The target was a bacterial protein, putative enoyl-CoA hydratase 1 (nodulation protein, or N-related protein).

Target sequence: MKIFNGFDDIKAAVGKEIGASEWVEITQDRINRFAEATCDEQWIHVDQERAKRELPGGRTIAHGLLSLSLAPMFIRSVMGLKGLRNTLNYGADRIRYLSPVPAGSRIRGRITIAEAEDVPPEGLRVNYHMVIEIEGGQRPACVAELIALHYR

Starting minibinder sequence: SGFAELAVIFTLFDLEDGDEESYELQKRMLMEWFEEVNKEITIEEFLQEIRDYLREDIGEYVSEEEIEQVLDFVEEAYEEWLAEQ

Predicted starting complex, target first:
Amino acid sequence: MKIFNGFDDIKAAVGKEIGASEWVEITQDRINRFAEATCDEQWIHVDQERAKRELPGGRTIAHGLLSLSLAPMFIRSVMGLKGLRNTLNYGADRIRYLSPVPAGSRIRGRITIAEAEDVPPEGLRVNYHMVIEIEGGQRPACVAELIALHYR
Amino acid sequence: SGFAELAVIFTLFDLEDGDEESYELQKRMLMEWFEEVNKEITIEEFLQEIRDYLREDIGEYVSEEEIEQVLDFVEEAYEEWLAEQ
């Protein structure tokens, strides 16, 4: 975990990879709960018996958005920033899903500080380049720019 | 229009680790997606969305050979779908 002691420390790290999270298993139970919470219970996500018969590879797959939803946890696992009042997860840009995440796969977030810009009052806008890796995979599950507003 | 992204990522995944049985399953899935997307857009428009995604959105993550393989596979599925219409 990398600890930043202020906004100048973050600005100095622009362009650098700051770390990767621990691996997280995407269990069928996690997928099922996400499907229920988002009202997206398509069979490719939740019907393991049908997936065995009808999906290439024979496994259900996670929603792309499930992988993306873990981004705040991935960022918090690789960095800390001292002296904050709060952080707003403002948005995400250029979200691309490059590989399916079959149930039981392990994923992790690899984070780079892509941009940092002061915002009034007493804030910093940071673009985090995130690569969600799949253990043993040739391509990422997801690549995105995550926009955070940090306030002192 | 999440079907274009799904067509690309599943085809890439299948081309990496699949066999003849899985290729046939993927082809059938593509043909089902052709049926669904054709309710809103033409299949030619859908094929263009697939090409755009491959070249403009994820081009830095795929080789030209992989792009050609995906496009060839999708075009074969399209020709088979047409023959069944």

All structures and outcomes below were predicted computationally, and none was tested by experiment.

The first step changed Phe10 to Tyr and Glu16 to Tyr in binder helix 1. By the model's reckoning, the variant was a weaker binder than the starting design. Phe10 had rested against target Ile61, while Glu16 had lain against target Gln138 and formed a salt bridge with Arg139. The variant could not be placed reliably on the target. Removing the charge may have been costly, but its effect was not separated from that of the added hydroxyl at position 10.

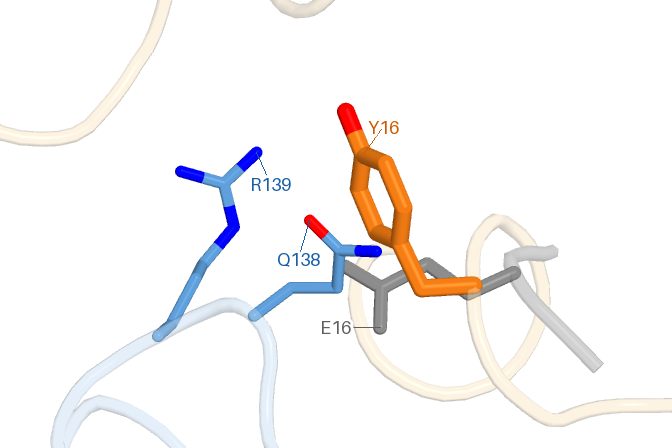
Glu16 to Tyr beside target Gln138 and Arg139, with the old side chain in gray, the new one in orange and target residues in blue. The close-ups each come from a single predicted structure, whose polar contacts are dashed; some don't hold up in repeat predictions, and the text doesn't count them.

The binder carrying Tyr61 to Met, in helix 3, was predicted to underperform the starting design. The tyrosine had packed against target Leu98 and Val143, and no dependable binding geometry emerged with methionine. A flexible chain probably covered this hydrophobic patch less well than a broad, rigid ring.

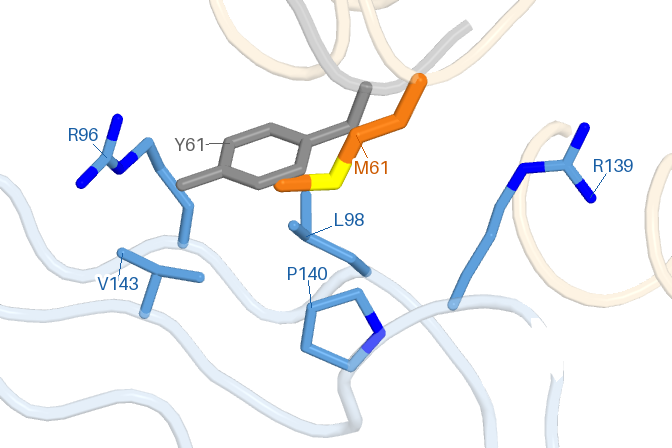
Tyr61 to Met near target Leu98, Arg139 and Val143.

Upon substitution of Leu25 to Met in helix 2 and Glu66 to His in helix 4, the complex was predicted to form less readily than with the starting design. Leu25 had contacted target Glu54 and Pro56, and Glu66 had paired with target Arg139. A mostly neutral histidine would not preserve that salt bridge, although the variant's position was uncertain and neither substitution was tested alone.

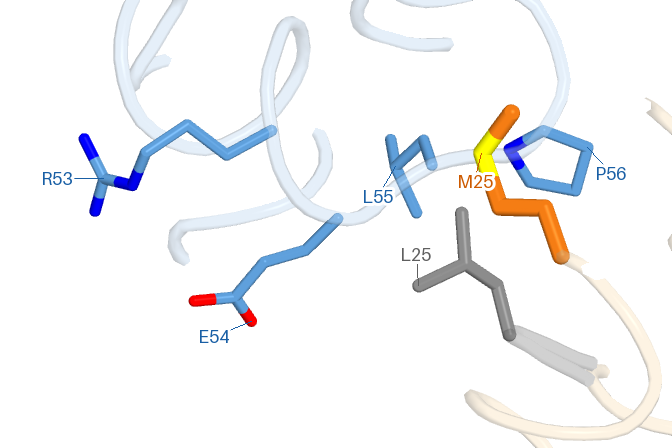
Leu25 to Met beside target Arg53, Glu54, Leu55 and Pro56.

Computed scoring placed Leu12 to Phe with Glu16 to Tyr, both in helix 1, below the starting design. Both original residues had engaged target Arg139, the leucine by packing and the glutamate by charge, and the variant had no well-defined placement. Both variants containing Tyr16 had thus fared worse, which suggested, without proving, that the acid mattered there.

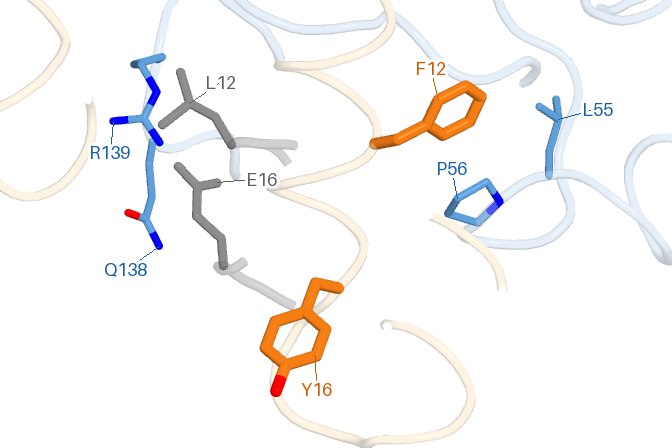
Leu12 to Phe and Glu16 to Tyr, laid onto the earlier design's pose, with target Leu55, Pro56, Gln138 and Arg139.

The predicted effect on binding of Phe13 to Tyr in helix 1 with Glu60 to Trp in helix 3 was negative, and the starting design was retained. Phe13 had packed against target Pro100, and Glu60 had formed a salt bridge with target Arg96. Tryptophan replaced that charge with a bulky ring, but without a reliable model of the complex the loss could not be assigned to either substitution.

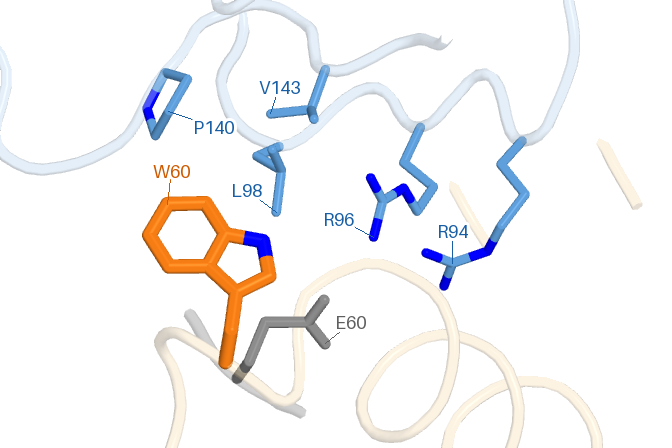
Glu60 to Trp, laid onto the earlier design's pose, near target Arg94, Arg96 and Leu98.

In the model's estimate, the Leu25 to Asn variant was a stronger binder than the starting design, and it became the best design so far. Asn25 stayed against target Glu54 but left Pro56, while binder Phe13 gained contacts with target Pro56, Ile61 and Pro102. Binder Met29 lost target Leu55 and Pro56, and binder Ile9 lost target Ser99. A small amide may have suited the charged edge of this target loop better than leucine, although the gain could also have come from the wider rearrangement.

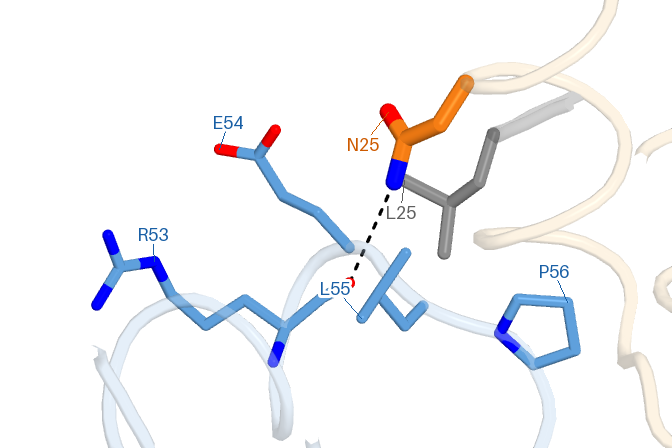
Leu25 to Asn beside target Arg53, Glu54, Leu55 and Pro56.

A version of this new design carrying Tyr61 to Ile was predicted to underperform it by a wide margin. The tyrosine had spanned target Leu98, Arg139, Pro140 and Val143, whereas the variant found no convincing position. As with methionine, hydrophobicity alone appeared insufficient, pointing to a need for the reach and flat face of the ring.

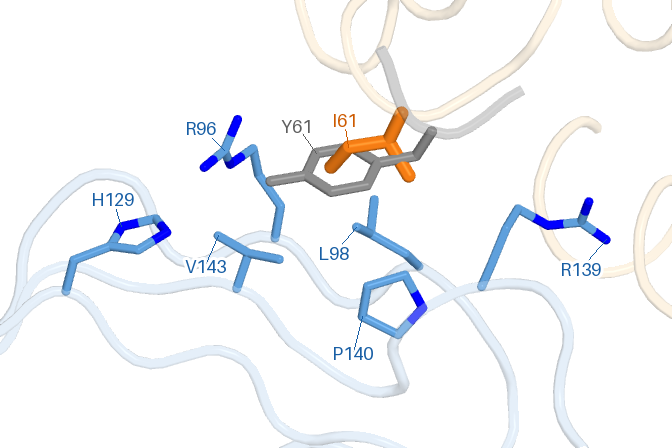
Tyr61 to Ile among target Leu98, Arg139, Pro140 and Val143.

Upon substitution of Ile9 to Met and Asp17 to Leu in helix 1, the modelled complex formed far more readily, and both were carried forward. Ile9 had touched target Leu98 and Pro100, and the longer, unbranched methionine lay along the whole stretch from Tyr97 to Pro100. Leu17 gave up a backbone hydrogen bond to target Gly57 but offered Pro56 a nonpolar partner. Binder Ser22 and Asn25 gained hydrogen bonds to the backbone of target Gly57 and Leu55, respectively, and binder Phe10 reached target Pro100, although binder Phe13 and Asp14 lost some packing. Better hydrophobic coverage of the target loops was a plausible cause, with the share of each substitution unresolved.

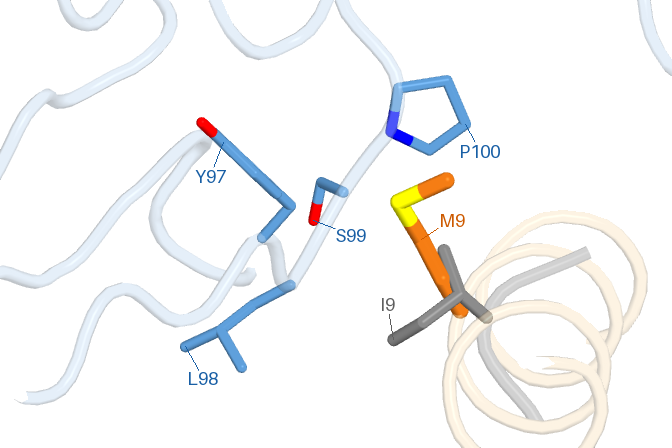
Ile9 to Met along target Tyr97, Leu98, Ser99 and Pro100.

Scoring of Val62 to Trp, in the binder loop after helix 3, placed its predicted binding far below that of the best design so far. Valine had only grazed target Arg139, and the variant could not be positioned with confidence. So marginal a contact did not explain the loss, though the large indole may have crowded the neighboring binder Tyr61.

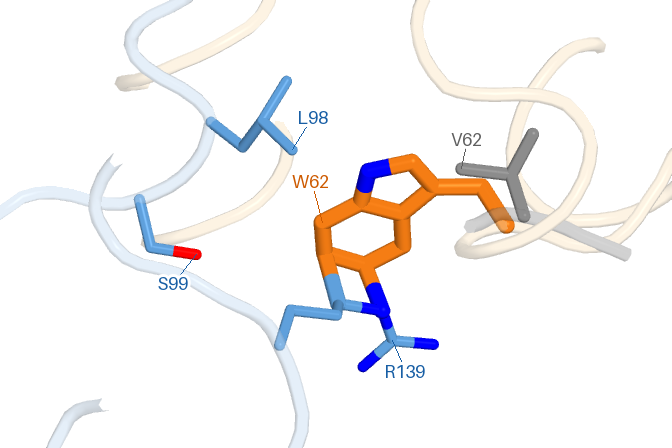
Val62 to Trp near target Leu98, Ser99 and Arg139.

The computed effect of Leu17 to Ser on binding was negative. Leucine had packed against target Pro56, whereas serine merely brushed Pro56 and Gly57. Binder Ser22 also lost its hydrogen bond to target Gly57, and binder Phe10 and Glu16 drew away from target Pro100 and Gln138, respectively. A small polar side chain seemed unable to cover the proline ring.

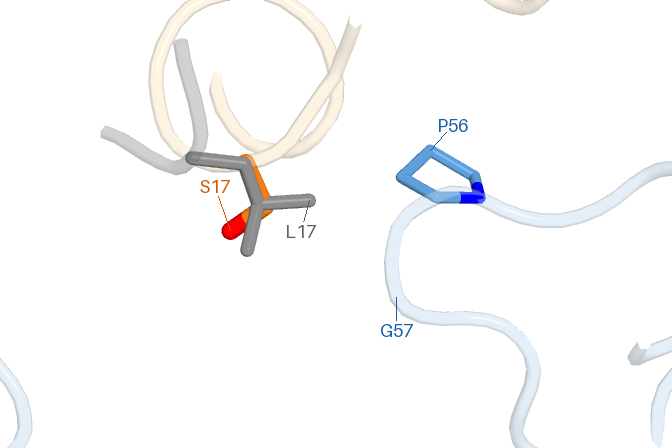
Leu17 to Ser beside target Pro56 and Gly57.

By the model's reckoning, Ser22 to Ala in helix 2 gave a far weaker binder than the best design so far. Alanine still packed against target Pro56, but it lacked the hydroxyl that had bonded to the backbone of Gly57. No other contact changed, which implicated this hydrogen bond as an important anchor.

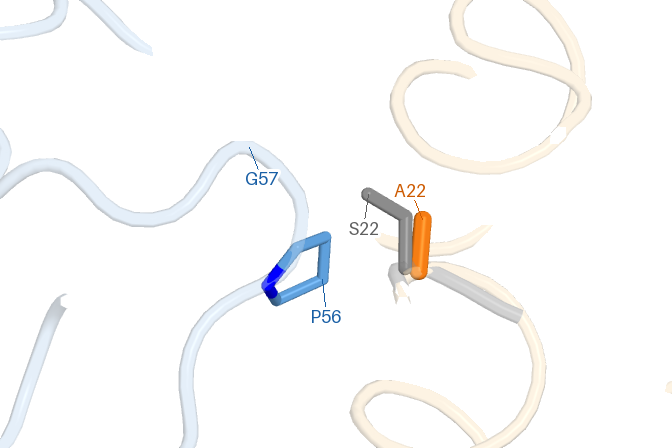
Ser22 to Ala beside target Pro56 and Gly57.

The binder carrying Asn25 to His fell far short of the best design so far in predicted binding. Asparagine had hydrogen bonded to the backbone of target Arg53 and Leu55 while resting on Glu54 and Leu55. Histidine bonded to the Glu54 backbone instead. Hydrogen bonds from binder Ser22 to target Gly57 and from binder Tyr61 to target Arg139 disappeared, as did the packing of binder Met29 on target Leu55. The site apparently required the size and geometry of the amide as well as polarity.

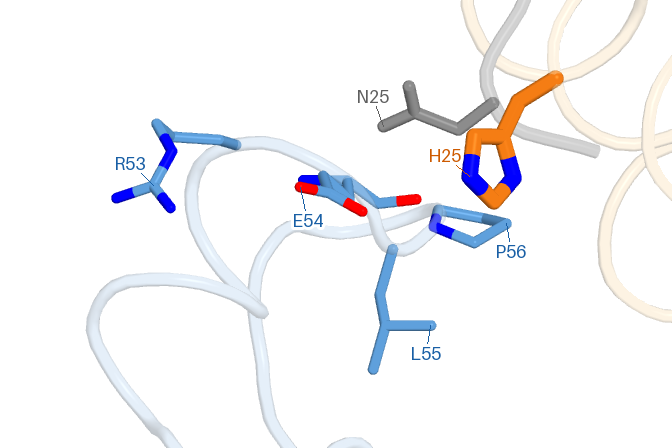
Asn25 to His beside target Arg53, Glu54, Leu55 and Pro56.

Upon substitution of Leu17 to Arg, the complex was expected to form far less readily. Packing on target Pro56 gave way to a positive charge close to target Arg59, and binder Ser22 and Asn25 lost their hydrogen bonds to target Gly57 and Arg53, respectively. Repulsion, added to the loss of nonpolar contact, could explain why arginine cost more than serine.

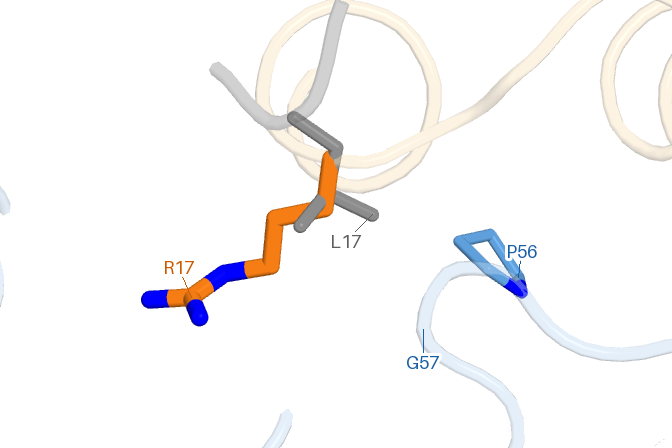
Leu17 to Arg beside target Pro56 and Gly57.

Computed scoring placed Phe13 to Tyr with Asp14 to Ala, both in helix 1, above the best design so far, and the pair was kept. Tyr13 retained the contacts with target Pro56 and Pro100 and added Pro102. Ala14 settled against target Pro56, where aspartate had made no stable contact, while binder Tyr61 lost its packing on target Arg139. A longer aromatic side chain and an uncharged methyl group both plausibly suited this proline-rich surface. Tyr13 had earlier appeared in a losing pair with Trp60, so its individual value remained uncertain.

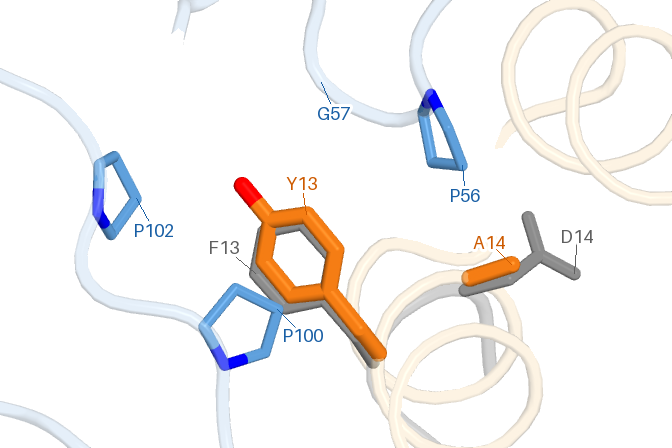
Phe13 to Tyr and Asp14 to Ala with target Pro56, Gly57, Pro100 and Pro102.

The predicted effect on binding of Tyr13 to Trp with Ile58 to His, in helices 1 and 3, was negative relative to the updated design. Trp13 kept the proline contacts and added target Ile61, but binder Met9 lost target Leu98 and Ser99, and binder Phe10 lost target Pro100. His58 held target Leu98 but not Arg96, which paired with binder Glu60, and binder Glu32 approached the like-charged target Glu54. The indole may have displaced its neighbors, or histidine may have packed less well than isoleucine.

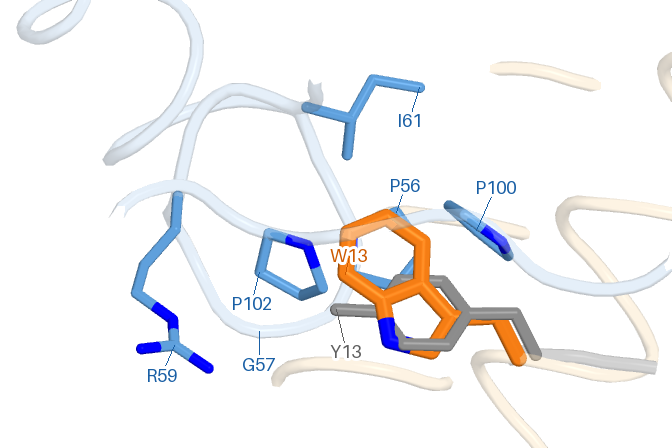
Tyr13 to Trp among target Pro56, Ile61, Pro100 and Pro102.

In the model's estimate, the variant with Ile58 to Trp and Glu66 to Ser was a weaker binder than the best design so far. Trp58 kept target Leu98 but exchanged Arg96 for Arg139, and Ser66 reduced the salt bridge with Arg139 to a hydrogen bond. A new backbone hydrogen bond between binder Glu56 and target Arg94 evidently did not compensate. Either the added bulk or the missing charge could have been responsible.

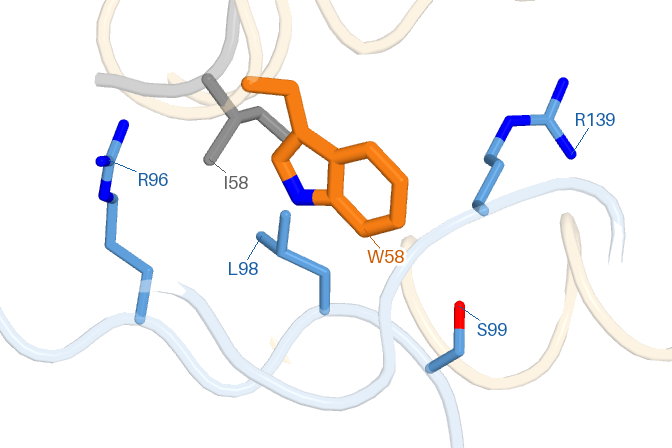
Ile58 to Trp near target Arg96, Leu98, Ser99 and Arg139.

The binder carrying Met29 to His, in helix 2, was predicted to underperform the best design so far. Histidine preserved the packing on target Leu55 and added a hydrogen bond to the backbone of Glu54, so the contacts did not account for the result. Methionine may simply have been the better nonpolar partner for leucine.

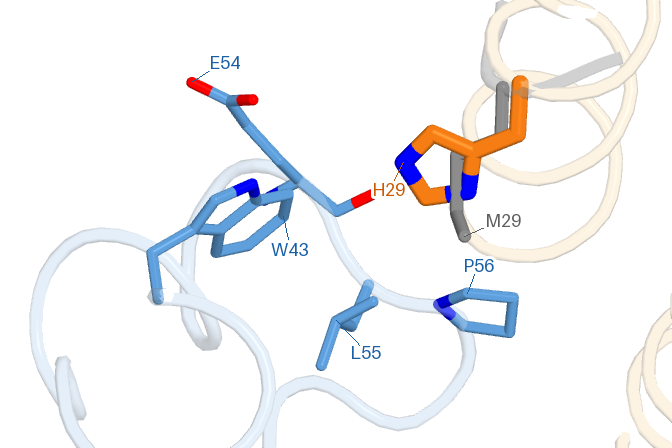
Met29 to His near target Trp43, Glu54, Leu55 and Pro56.

Upon substitution of Glu21 to Asp in helix 2 and Glu66 to Asp in helix 4, the modelled complex formed about as readily as with the best design so far, and neither was retained. Glu21 had only skimmed target Lys52 and Arg53, and Asp21 had no lasting contact. Asp66 kept the salt bridge with target Arg139, although binder Tyr61 lost its backbone hydrogen bond to that residue. Charge seemed to matter more than length at position 66.

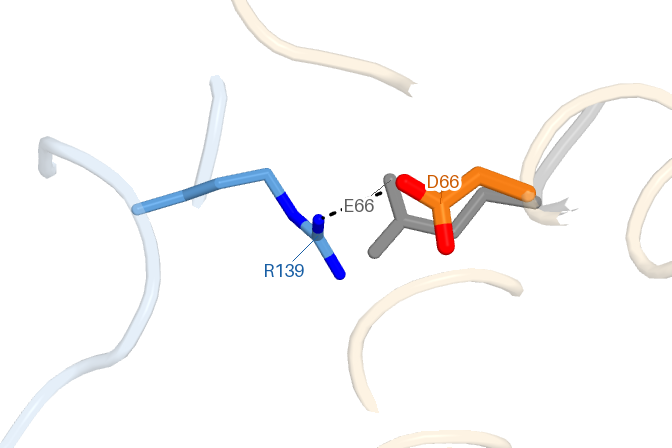
Glu66 to Asp beside target Arg139.

The best design overall carried Ile9 to Met, Phe13 to Tyr, Asp14 to Ala, Leu17 in place of Asp17, and Leu25 to Asn. It ranked far above the starting design in predicted binding, and its interface was modelled with confidence.

Final sequence: SGFAELAVMFTLYALELGDEESYENQKRMLMEWFEEVNKEITIEEFLQEIRDYLREDIGEYVSEEEIEQVLDFVEEAYEEWLAEQ

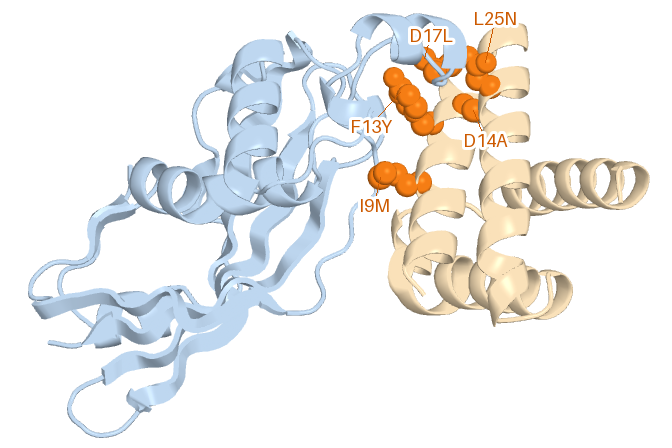
The whole final complex, with the target in pale blue, the binder in pale orange and side chains that differ from the start as orange spheres.

Overall, the predictions favored a helix 1 that covered the target's proline-bearing loops with nonpolar and aromatic side chains: Met9 along target Tyr97 to Pro100, Phe10 on Ile61 and Pro100, Tyr13 across Pro56, Pro100 and Pro102, and Ala14 and Leu17 on Pro56. In helix 2 they favored small polar residues bonding to the target backbone, Ser22 to Gly57 and Asn25 to Arg53 and Leu55, with Met29 packed alongside. Helix 3 did best with Ile58 on target Arg96 and Leu98 and an aromatic Tyr61 on target Leu98 and Val143. Acids at binder positions 16 and 66 complemented target Arg139, though the evidence for them came only from paired substitutions. The predictions argued against serine or a positive charge at binder position 17, removal of the hydroxyl at 22, histidine at 25 or 29, a nonaromatic side chain at 61, and a bulky ring at 62.